# Mutating a minibinder against a glutathione S-transferase domain

The target was the N-terminal domain of a glutathione S-transferase from Gammaproteobacteria.

Target sequence: MATSPQNPAVVTRDDQEQEQVDRETDNLALYYYDTCPFCIRVLRTIERLRLKIELRDIRRVPAYREQLLQGGGSSTVPCLLIQKDDGSLDWLYESDAIMGYLEDRFA

Starting binder sequence: SMSLKEFVKMLKKILEIIKNSEDPYFIENFNIIKQFLDAKENGELDEDVVEEFFELHKDKYMKLFEEARAAYGQ

Predicted complex (target, then binder):
């Protein structure tokens, strides 16, 4: 990609801010597989926002596919699992929705 | 070295070779390749995503092309 101000706009944070962000992503996991182009969209957003999110590859680990199907109701990827403070789980499907959630919370 | 256009052409050839396969391995790869090509054709993928898919997986699909030809090709 040729350089433009927005394309190399990897978020920068000081060490304390980054450490806080890294703690705040403990409640997140992404269900994906490596040849899913819509998962690539989400992974690029995760990288740009400098997030440490647990990655659960449903093709390499069948248990993750089972978790996704039973918990979220569909084996479709990408899906972001969000554990709330009360212990309940949100299963957020669709790459656009996932990217919007991450941008709103961490950009 | 393979270009993105040559890569897309190779993917379409793979689909034609394996479209009637009963092998779960080829069936799964058909579906994944079809999803990528359809999304690209429909404008659902940014050029950066298409380029990254190509760079990440070109060797995988070159190998798959050889496997498909060995199984069903001439």
């Amino acid at each position: 990609m040729a350089t433009s101000p927005q394309n190399p706009a990897v978020v920068t944070r000081d060490d304390q801010e980054q450490e806080q962000v890294d703690r705040e992503t403990d409640n997140l996991a992404l269900y994906y597989y490596d040849t899913c182009p819509f998962c690539i969209r989400v992974l690029r957003t995760i990288e740009r926002l400098r997030l440490k999110i647990e990655l659960r590859d449903i093709r390499r680990v069948p248990a993750y596919r089972e978790q996704l199907l039973q918990g979220g109701g569909s084996s479709t990827v990408p899906c972001l699992l969000i554990q709330k403070d009360d212990g309940s789980l949100d299963w957020l499907y669709e790459s656009d929705a996932i990217m919007g959630y991450l941008e709103d919370r961490f950009a | 070295s393979m270009s993105l256009k040559e890569f897309v052409k190779m993917l379409k050839k793979i689909l034609e070779i394996i479209k009637n396969s009963e092998d779960p391995y080829f069936i799964e790869n058909f579906n994944i390749i079809k999803q990528f090509l359809d999304a690209k054709e429909n404008g659902e993928l940014d050029e950066d995503v298409v380029e990254e898919f190509f760079e990440l997986h070109k060797d995988k699909y070159m190998k798959l092309f050889e496997e498909a030809r060995a199984a069903y090709g001439q």

All structures and all gains or losses in binding were computational predictions, and none was checked by experiment.

## Step 1: Position 32

Mutating I to K at position 32, in the binder's second helix, was predicted to weaken binding greatly. The isoleucine had rested against target Y33 and T35, whereas the lysine variant could not be placed reliably. Target R59 lay nearby, so repulsion between positive charges was a plausible cause. The starting design remained the parent sequence.

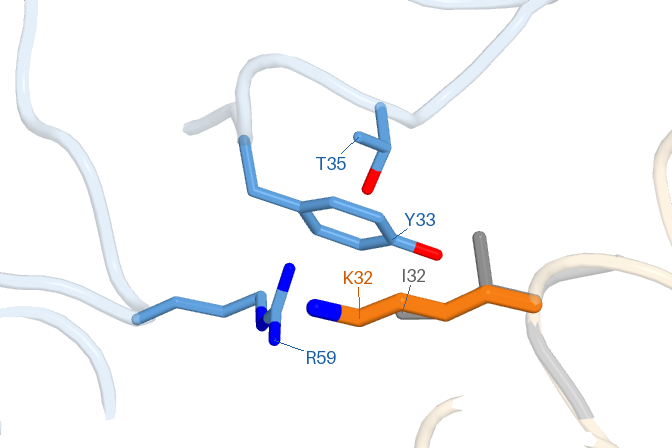
I to K at position 32, overlaid on the parent's pose, with the old side chain gray, the new one orange and target Y33, T35 and R59 blue. The close-ups each come from a single predicted structure, whose polar contacts are dashed; the discussion ignores those that don't recur across predictions.

## Step 2: Position 28

With E to W at position 28, also in the second helix, predicted affinity decreased. The glutamate had formed a salt bridge with target R59, which a neutral tryptophan could not supply. No dependable bound structure emerged, so the role of the lost charge was only an inference. The mutation was dropped.

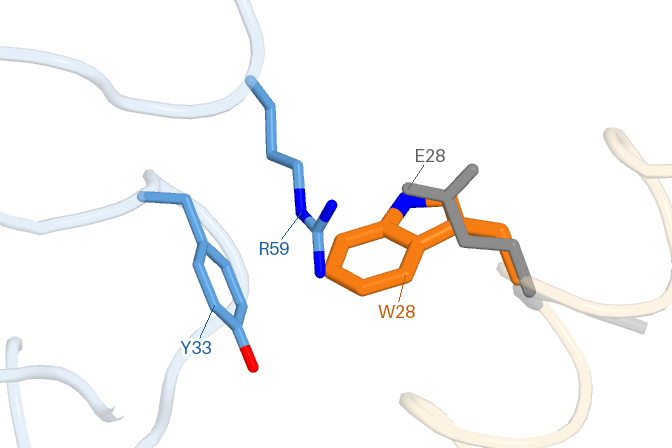
E to W at position 28, with target Y33 and R59.

## Step 3: Position 48

The mutation D to E at position 48, in the binder's third helix, improved the modelled interface markedly. The aspartate had touched target R44 and formed a salt bridge with it. Glutamate, with the same charge and an extra methylene group, still lay against R44 but lacked the bridge, so the contacts did not explain the gain. This variant became the parent sequence.

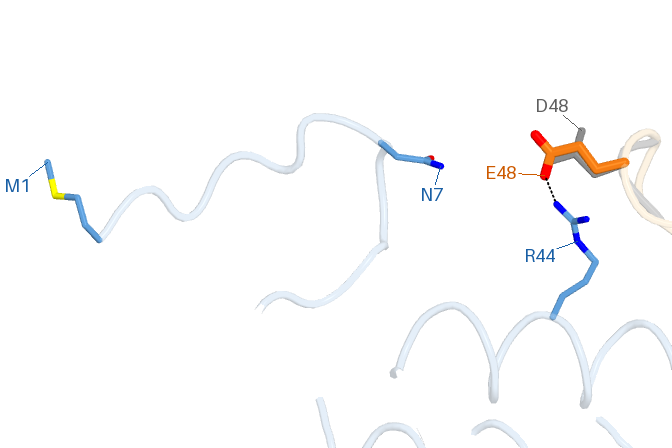
D to E at position 48, with target M1, N7 and R44.

## Step 4: Position 52

Predicted affinity was essentially unchanged by E to Q at position 52. In the third helix, the glutamate had lain against target I40 and R44 and paired with the arginine's charge. Glutamine, similar in length but neutral, touched the same residues and hydrogen-bonded to R44, which apparently compensated for the salt bridge. The parent sequence kept E52.

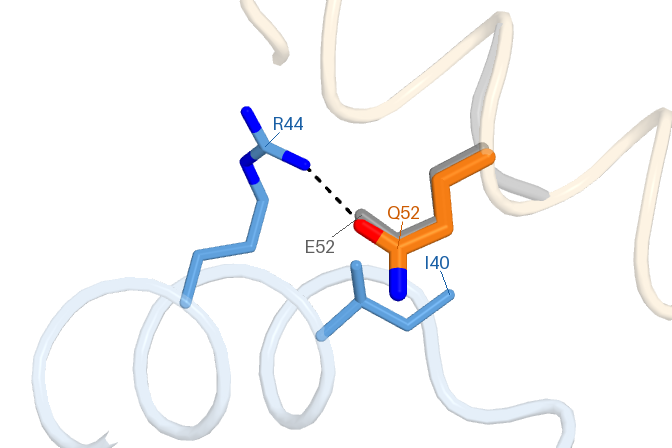
E to Q at position 52, with target I40 and R44.

## Step 5: Position 28

The mutation E to W at position 28, now made in the parent sequence carrying E48, was again predicted to weaken binding. This time the model showed the indole against target Y33 and R59. The salt bridge to R59 was gone, as was a hydrogen bond that binder Q35 made to target Y33 in the parent. Aromatic contact seemed a poor exchange for these polar interactions, and E28 stayed.

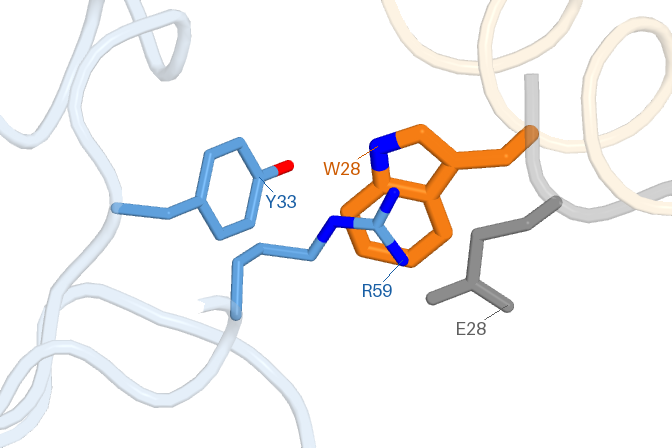
E to W at position 28 in the E48 background, with target Y33 and R59.

## Step 6: Position 35

The modelled interface deteriorated sharply with Q to S at position 35. From the second helix, glutamine had hydrogen-bonded to target Y33 and leaned on target P37. Serine made no consistent contact with the target. Although its hydroxyl can form hydrogen bonds, it was probably too short to span the gap. The mutation was discarded.

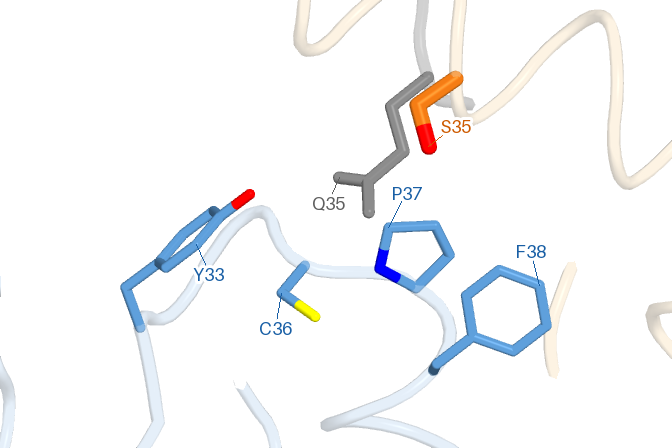
Q to S at position 35, with target Y33, C36, P37 and F38.

## Step 7: Position 44

Changing E to N at position 44 caused a large decrease in predicted affinity. The glutamate, in the loop joining the binder's second and third helices, had rested against target F38. Asparagine's shorter side chain may have offered that ring less surface, but the variant's placement was too uncertain to separate this from the loss of charge. E44 was retained.

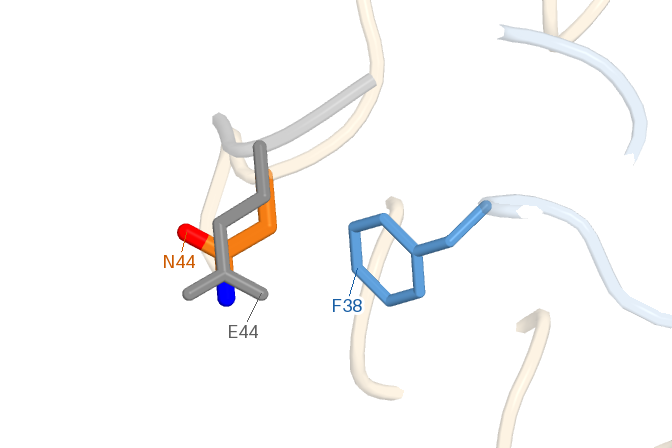
E to N at position 44, with target F38.

## Step 8: Position 52

The mutation E to D at position 52 was predicted to weaken binding. Aspartate preserved the salt bridge to target R44 but gave up the glutamate's close packing against target I40 and R44. Since glutamine had been tolerated here, side-chain length appeared to matter more than charge. The parent sequence was unchanged.

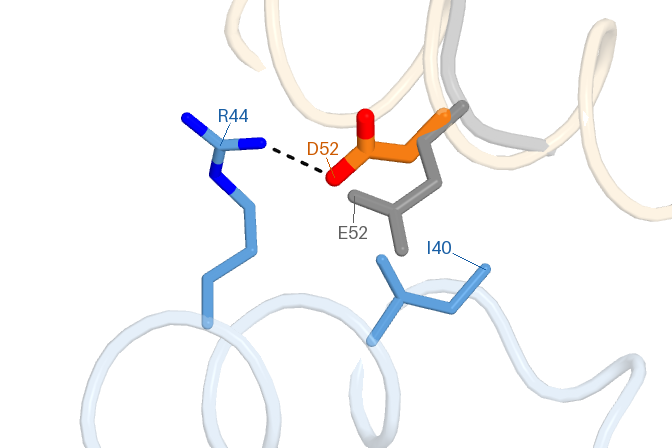
E to D at position 52, with target I40 and R44.

## Step 9: Position 46

Predicted affinity increased substantially with D to E at position 46, in the binder's loop. The aspartate had made no lasting contact with the target, whereas glutamate formed a salt bridge with target R41, probably thanks to its longer reach. Binder L45 also came against R41, and binder Q35 against target F38. E46 joined E48 in the parent sequence.

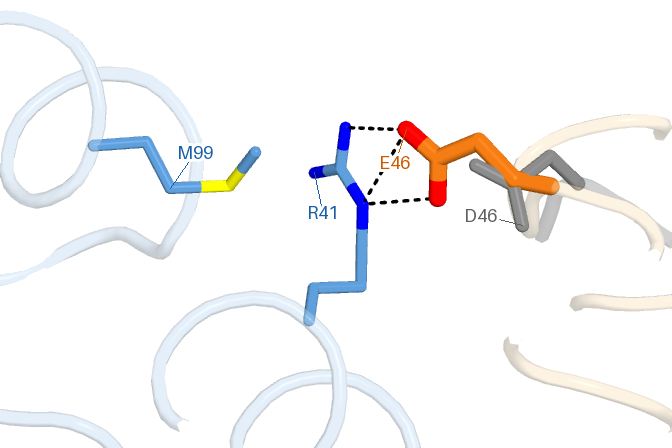
D to E at position 46, with target R41 and M99.

## Step 10: Position 36

After F to I at position 36, in the second helix, the modelled interface deteriorated. Both side chains touched target P37, but in the variant binder I32 lost contact with target T35. Flat aromatic rings often stack well against proline, and the branched isoleucine may have seated the helix less favorably. The parent sequence kept F36.

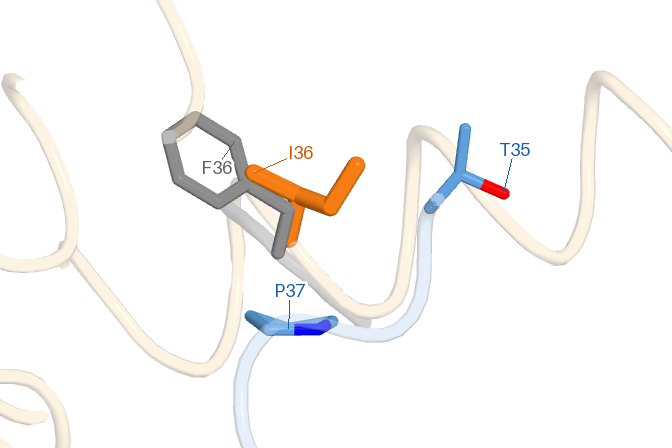
F to I at position 36, with target T35 and P37.

## Step 11: Position 46

Mutating E to L at position 46 was predicted to weaken binding severely. Leucine had no carboxylate to maintain the salt bridge with target R41, and the variant gave no trustworthy bound arrangement. Together with the aspartate result, this suggested that the position needed both negative charge and sufficient length. E46 stayed in place.

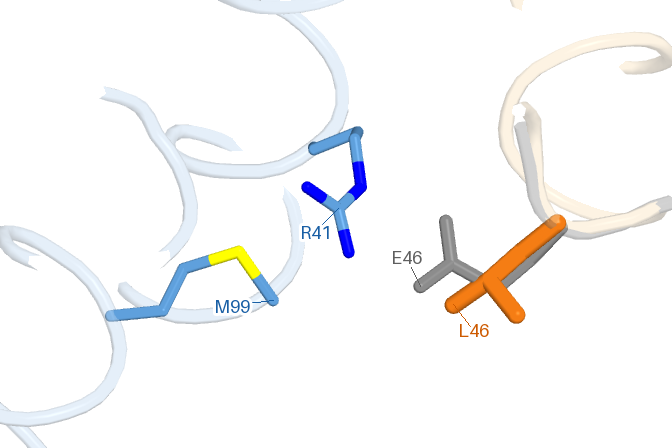
E to L at position 46, overlaid on the parent's pose, with target R41 and M99.

## Step 12: Position 28

A steep decrease in predicted affinity followed E to K at position 28. The mutation put a positive charge where glutamate had paired with target R59, and the binder could no longer be positioned with confidence. Repulsion would explain why lysine cost more than neutral tryptophan had. The mutation was not carried forward.

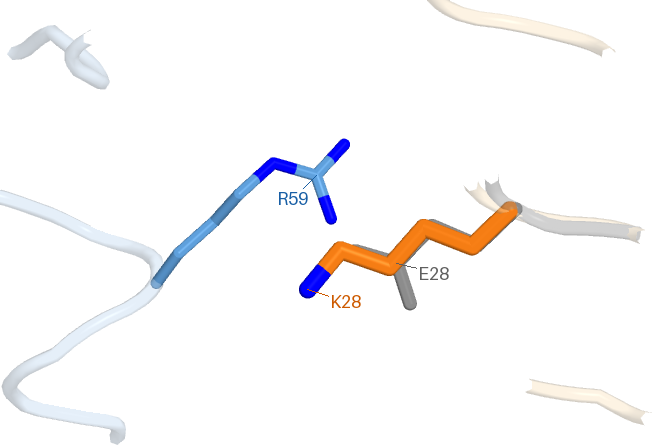
E to K at position 28, overlaid on the parent's pose, with target R59.

## Step 13: Position 57

The modelled interface held about level with H to Y at position 57, in the third helix. Like histidine, tyrosine hydrogen-bonded to the backbone of target D34 and lay against target D34 and T35. Binder E48 slipped away from target R44 at little apparent cost. Either polar ring seemed adequate, and the parent sequence retained H57.

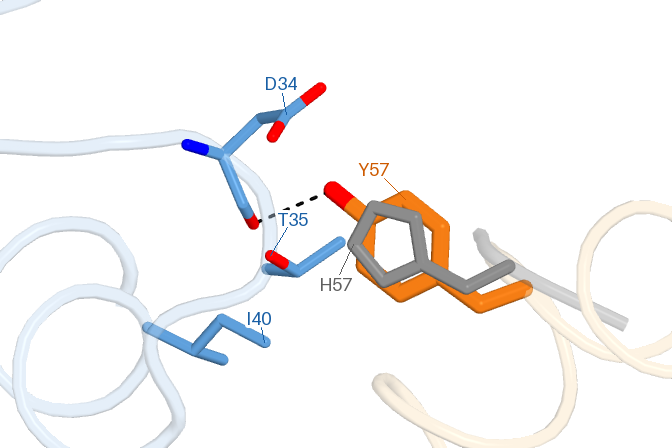
H to Y at position 57, with target D34, T35 and I40.

## Step 14: Position 32

The mutation I to D at position 32 was predicted to strengthen binding. Isoleucine had offered only nonpolar contact to target Y33 and T35. Aspartate left Y33 but stayed against T35, hydrogen-bonded to it and formed a salt bridge with target R59.

These polar gains apparently outweighed the contacts lost between binder Q35 and target F38 and between binder E48 and target R44. A preference for negative charge also fitted the lysine result in step 1. D32 entered the parent sequence alongside E46 and E48.

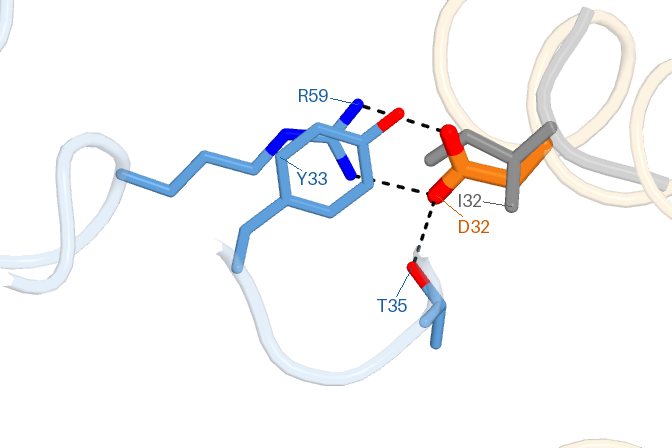
I to D at position 32, with target Y33, T35 and R59.

## Step 15: Position 49

With V to M at position 49, in the third helix, the modelled interface deteriorated badly. Valine had nestled against target I40 and R41, while methionine touched only R41. Binder F36 also lost target P37, binder L45 lost target F38, and the salt bridge from binder E46 to R41 broke. The longer side chain may have wedged the surfaces apart, and V49 was kept.

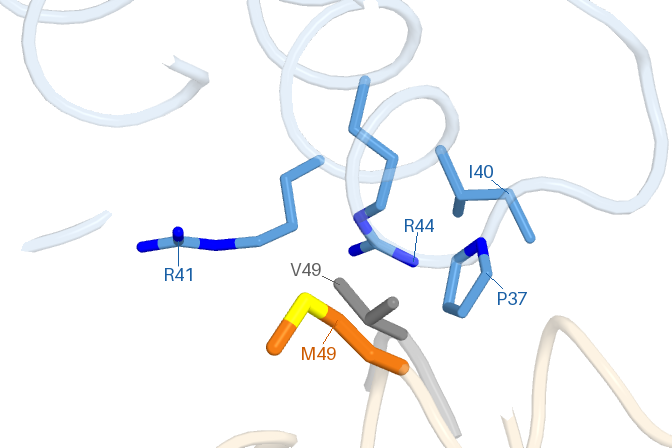
V to M at position 49, with target P37, I40, R41 and R44.

## Step 16: Position 32

Predicted affinity decreased with D to Y at position 32. Tyrosine spread across target Y33, T35 and R59 and hydrogen-bonded to R59, but lacked the aspartate's salt bridge and its hydrogen bond to T35. Binder E28 also lost its packing against R59. A compact acid appeared to suit this spot better than a broad ring, and D32 remained.

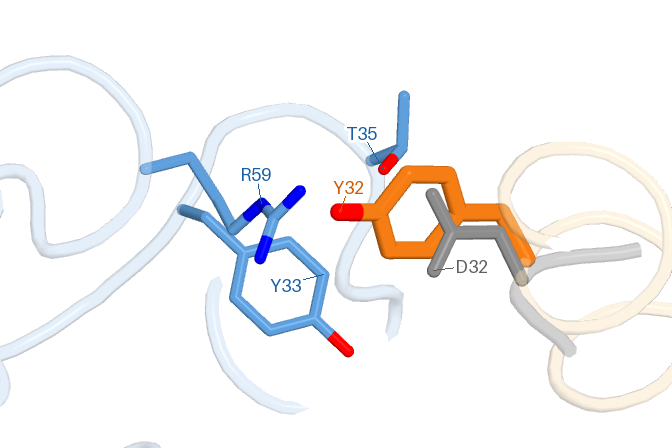
D to Y at position 32, with target Y33, T35 and R59.

## Step 17: Position 48

Changing E to W at position 48 was predicted to weaken binding. By now the glutamate only grazed target R44, whereas tryptophan lay against target I40 and R44. Binder V49 and F53 gained contact with target P37, and binder L56 with target I40. These additions did not explain the decline, though losing a negative charge near the target's arginines may have contributed. The parent sequence kept E48.

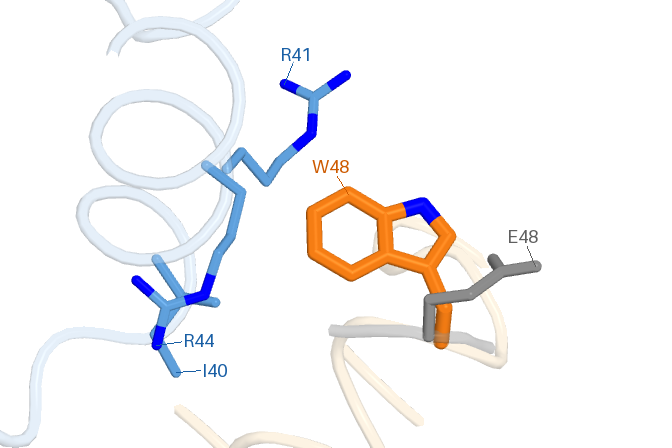
E to W at position 48, with target I40, R41 and R44.

## Step 18: Position 35

The mutation Q to M at position 35 left predicted affinity about the same. Methionine gave up the hydrogen bond to target Y33, stayed against target P37 and reached target F38. The added nonpolar contact may have offset the lost bond, and comparison with serine pointed to length as the main requirement. Q35 was retained.

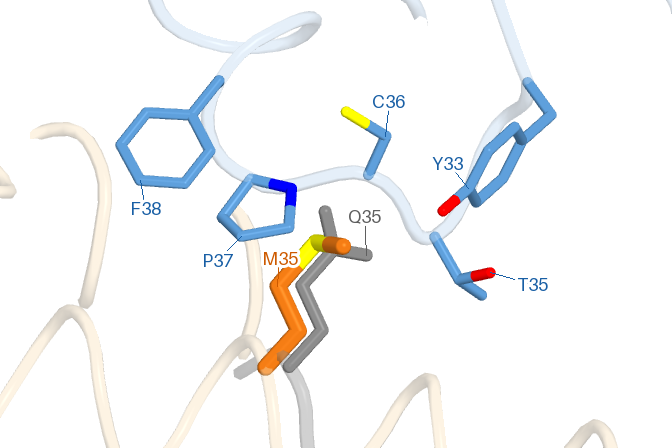
Q to M at position 35, with target Y33, T35, C36, P37 and F38.

## The final design

The best design was the parent sequence from step 14. It carried I to D at position 32, D to E at position 46 and D to E at position 48, and its predicted binding was far stronger than that of the starting design.

Final binder sequence: SMSLKEFVKMLKKILEIIKNSEDPYFIENFNDIKQFLDAKENGELEEEVVEEFFELHKDKYMKLFEEARAAYGQ

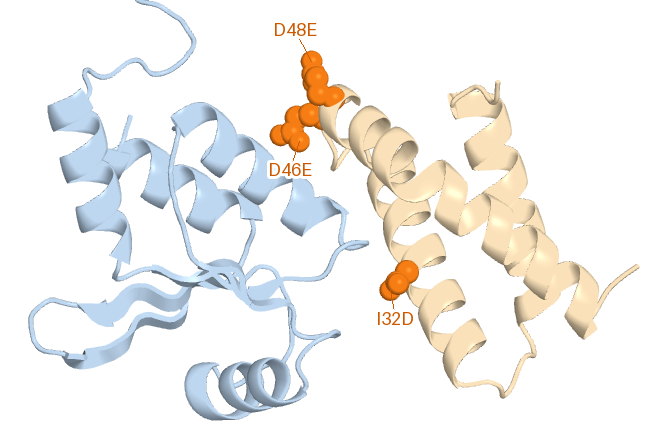
The whole final complex, with the target pale blue, the binder pale orange and the side chains that differ from the start shown as orange spheres.

## What the predictions favored

The predictions favored acidic side chains facing the target's arginines: binder E28 and D32 at target R59, binder E46 at target R41, and binder E52 at target R44. Reach seemed important too, since glutamate outperformed aspartate at positions 46 and 52, and glutamine served about as well at 52. Glutamate was also preferred at position 48, for reasons the contacts left unclear.

Around target P37, F38 and I40, the models favored a close fit from the binder: an aromatic ring at 36, a compact valine at 49, a long glutamine or methionine at 35, and glutamate over asparagine at 44. Histidine or tyrosine at binder position 57 suited the backbone of target D34. Binder A39, L45, F53 and K60 also lined the interface but were never varied.

The changes to avoid, on these predictions, were lysine or bulky aromatics near target R59, nonpolar replacements for the acids at binder positions 46 and 48, shorter side chains at 35, 44, 46 and 52, and extra bulk at 49.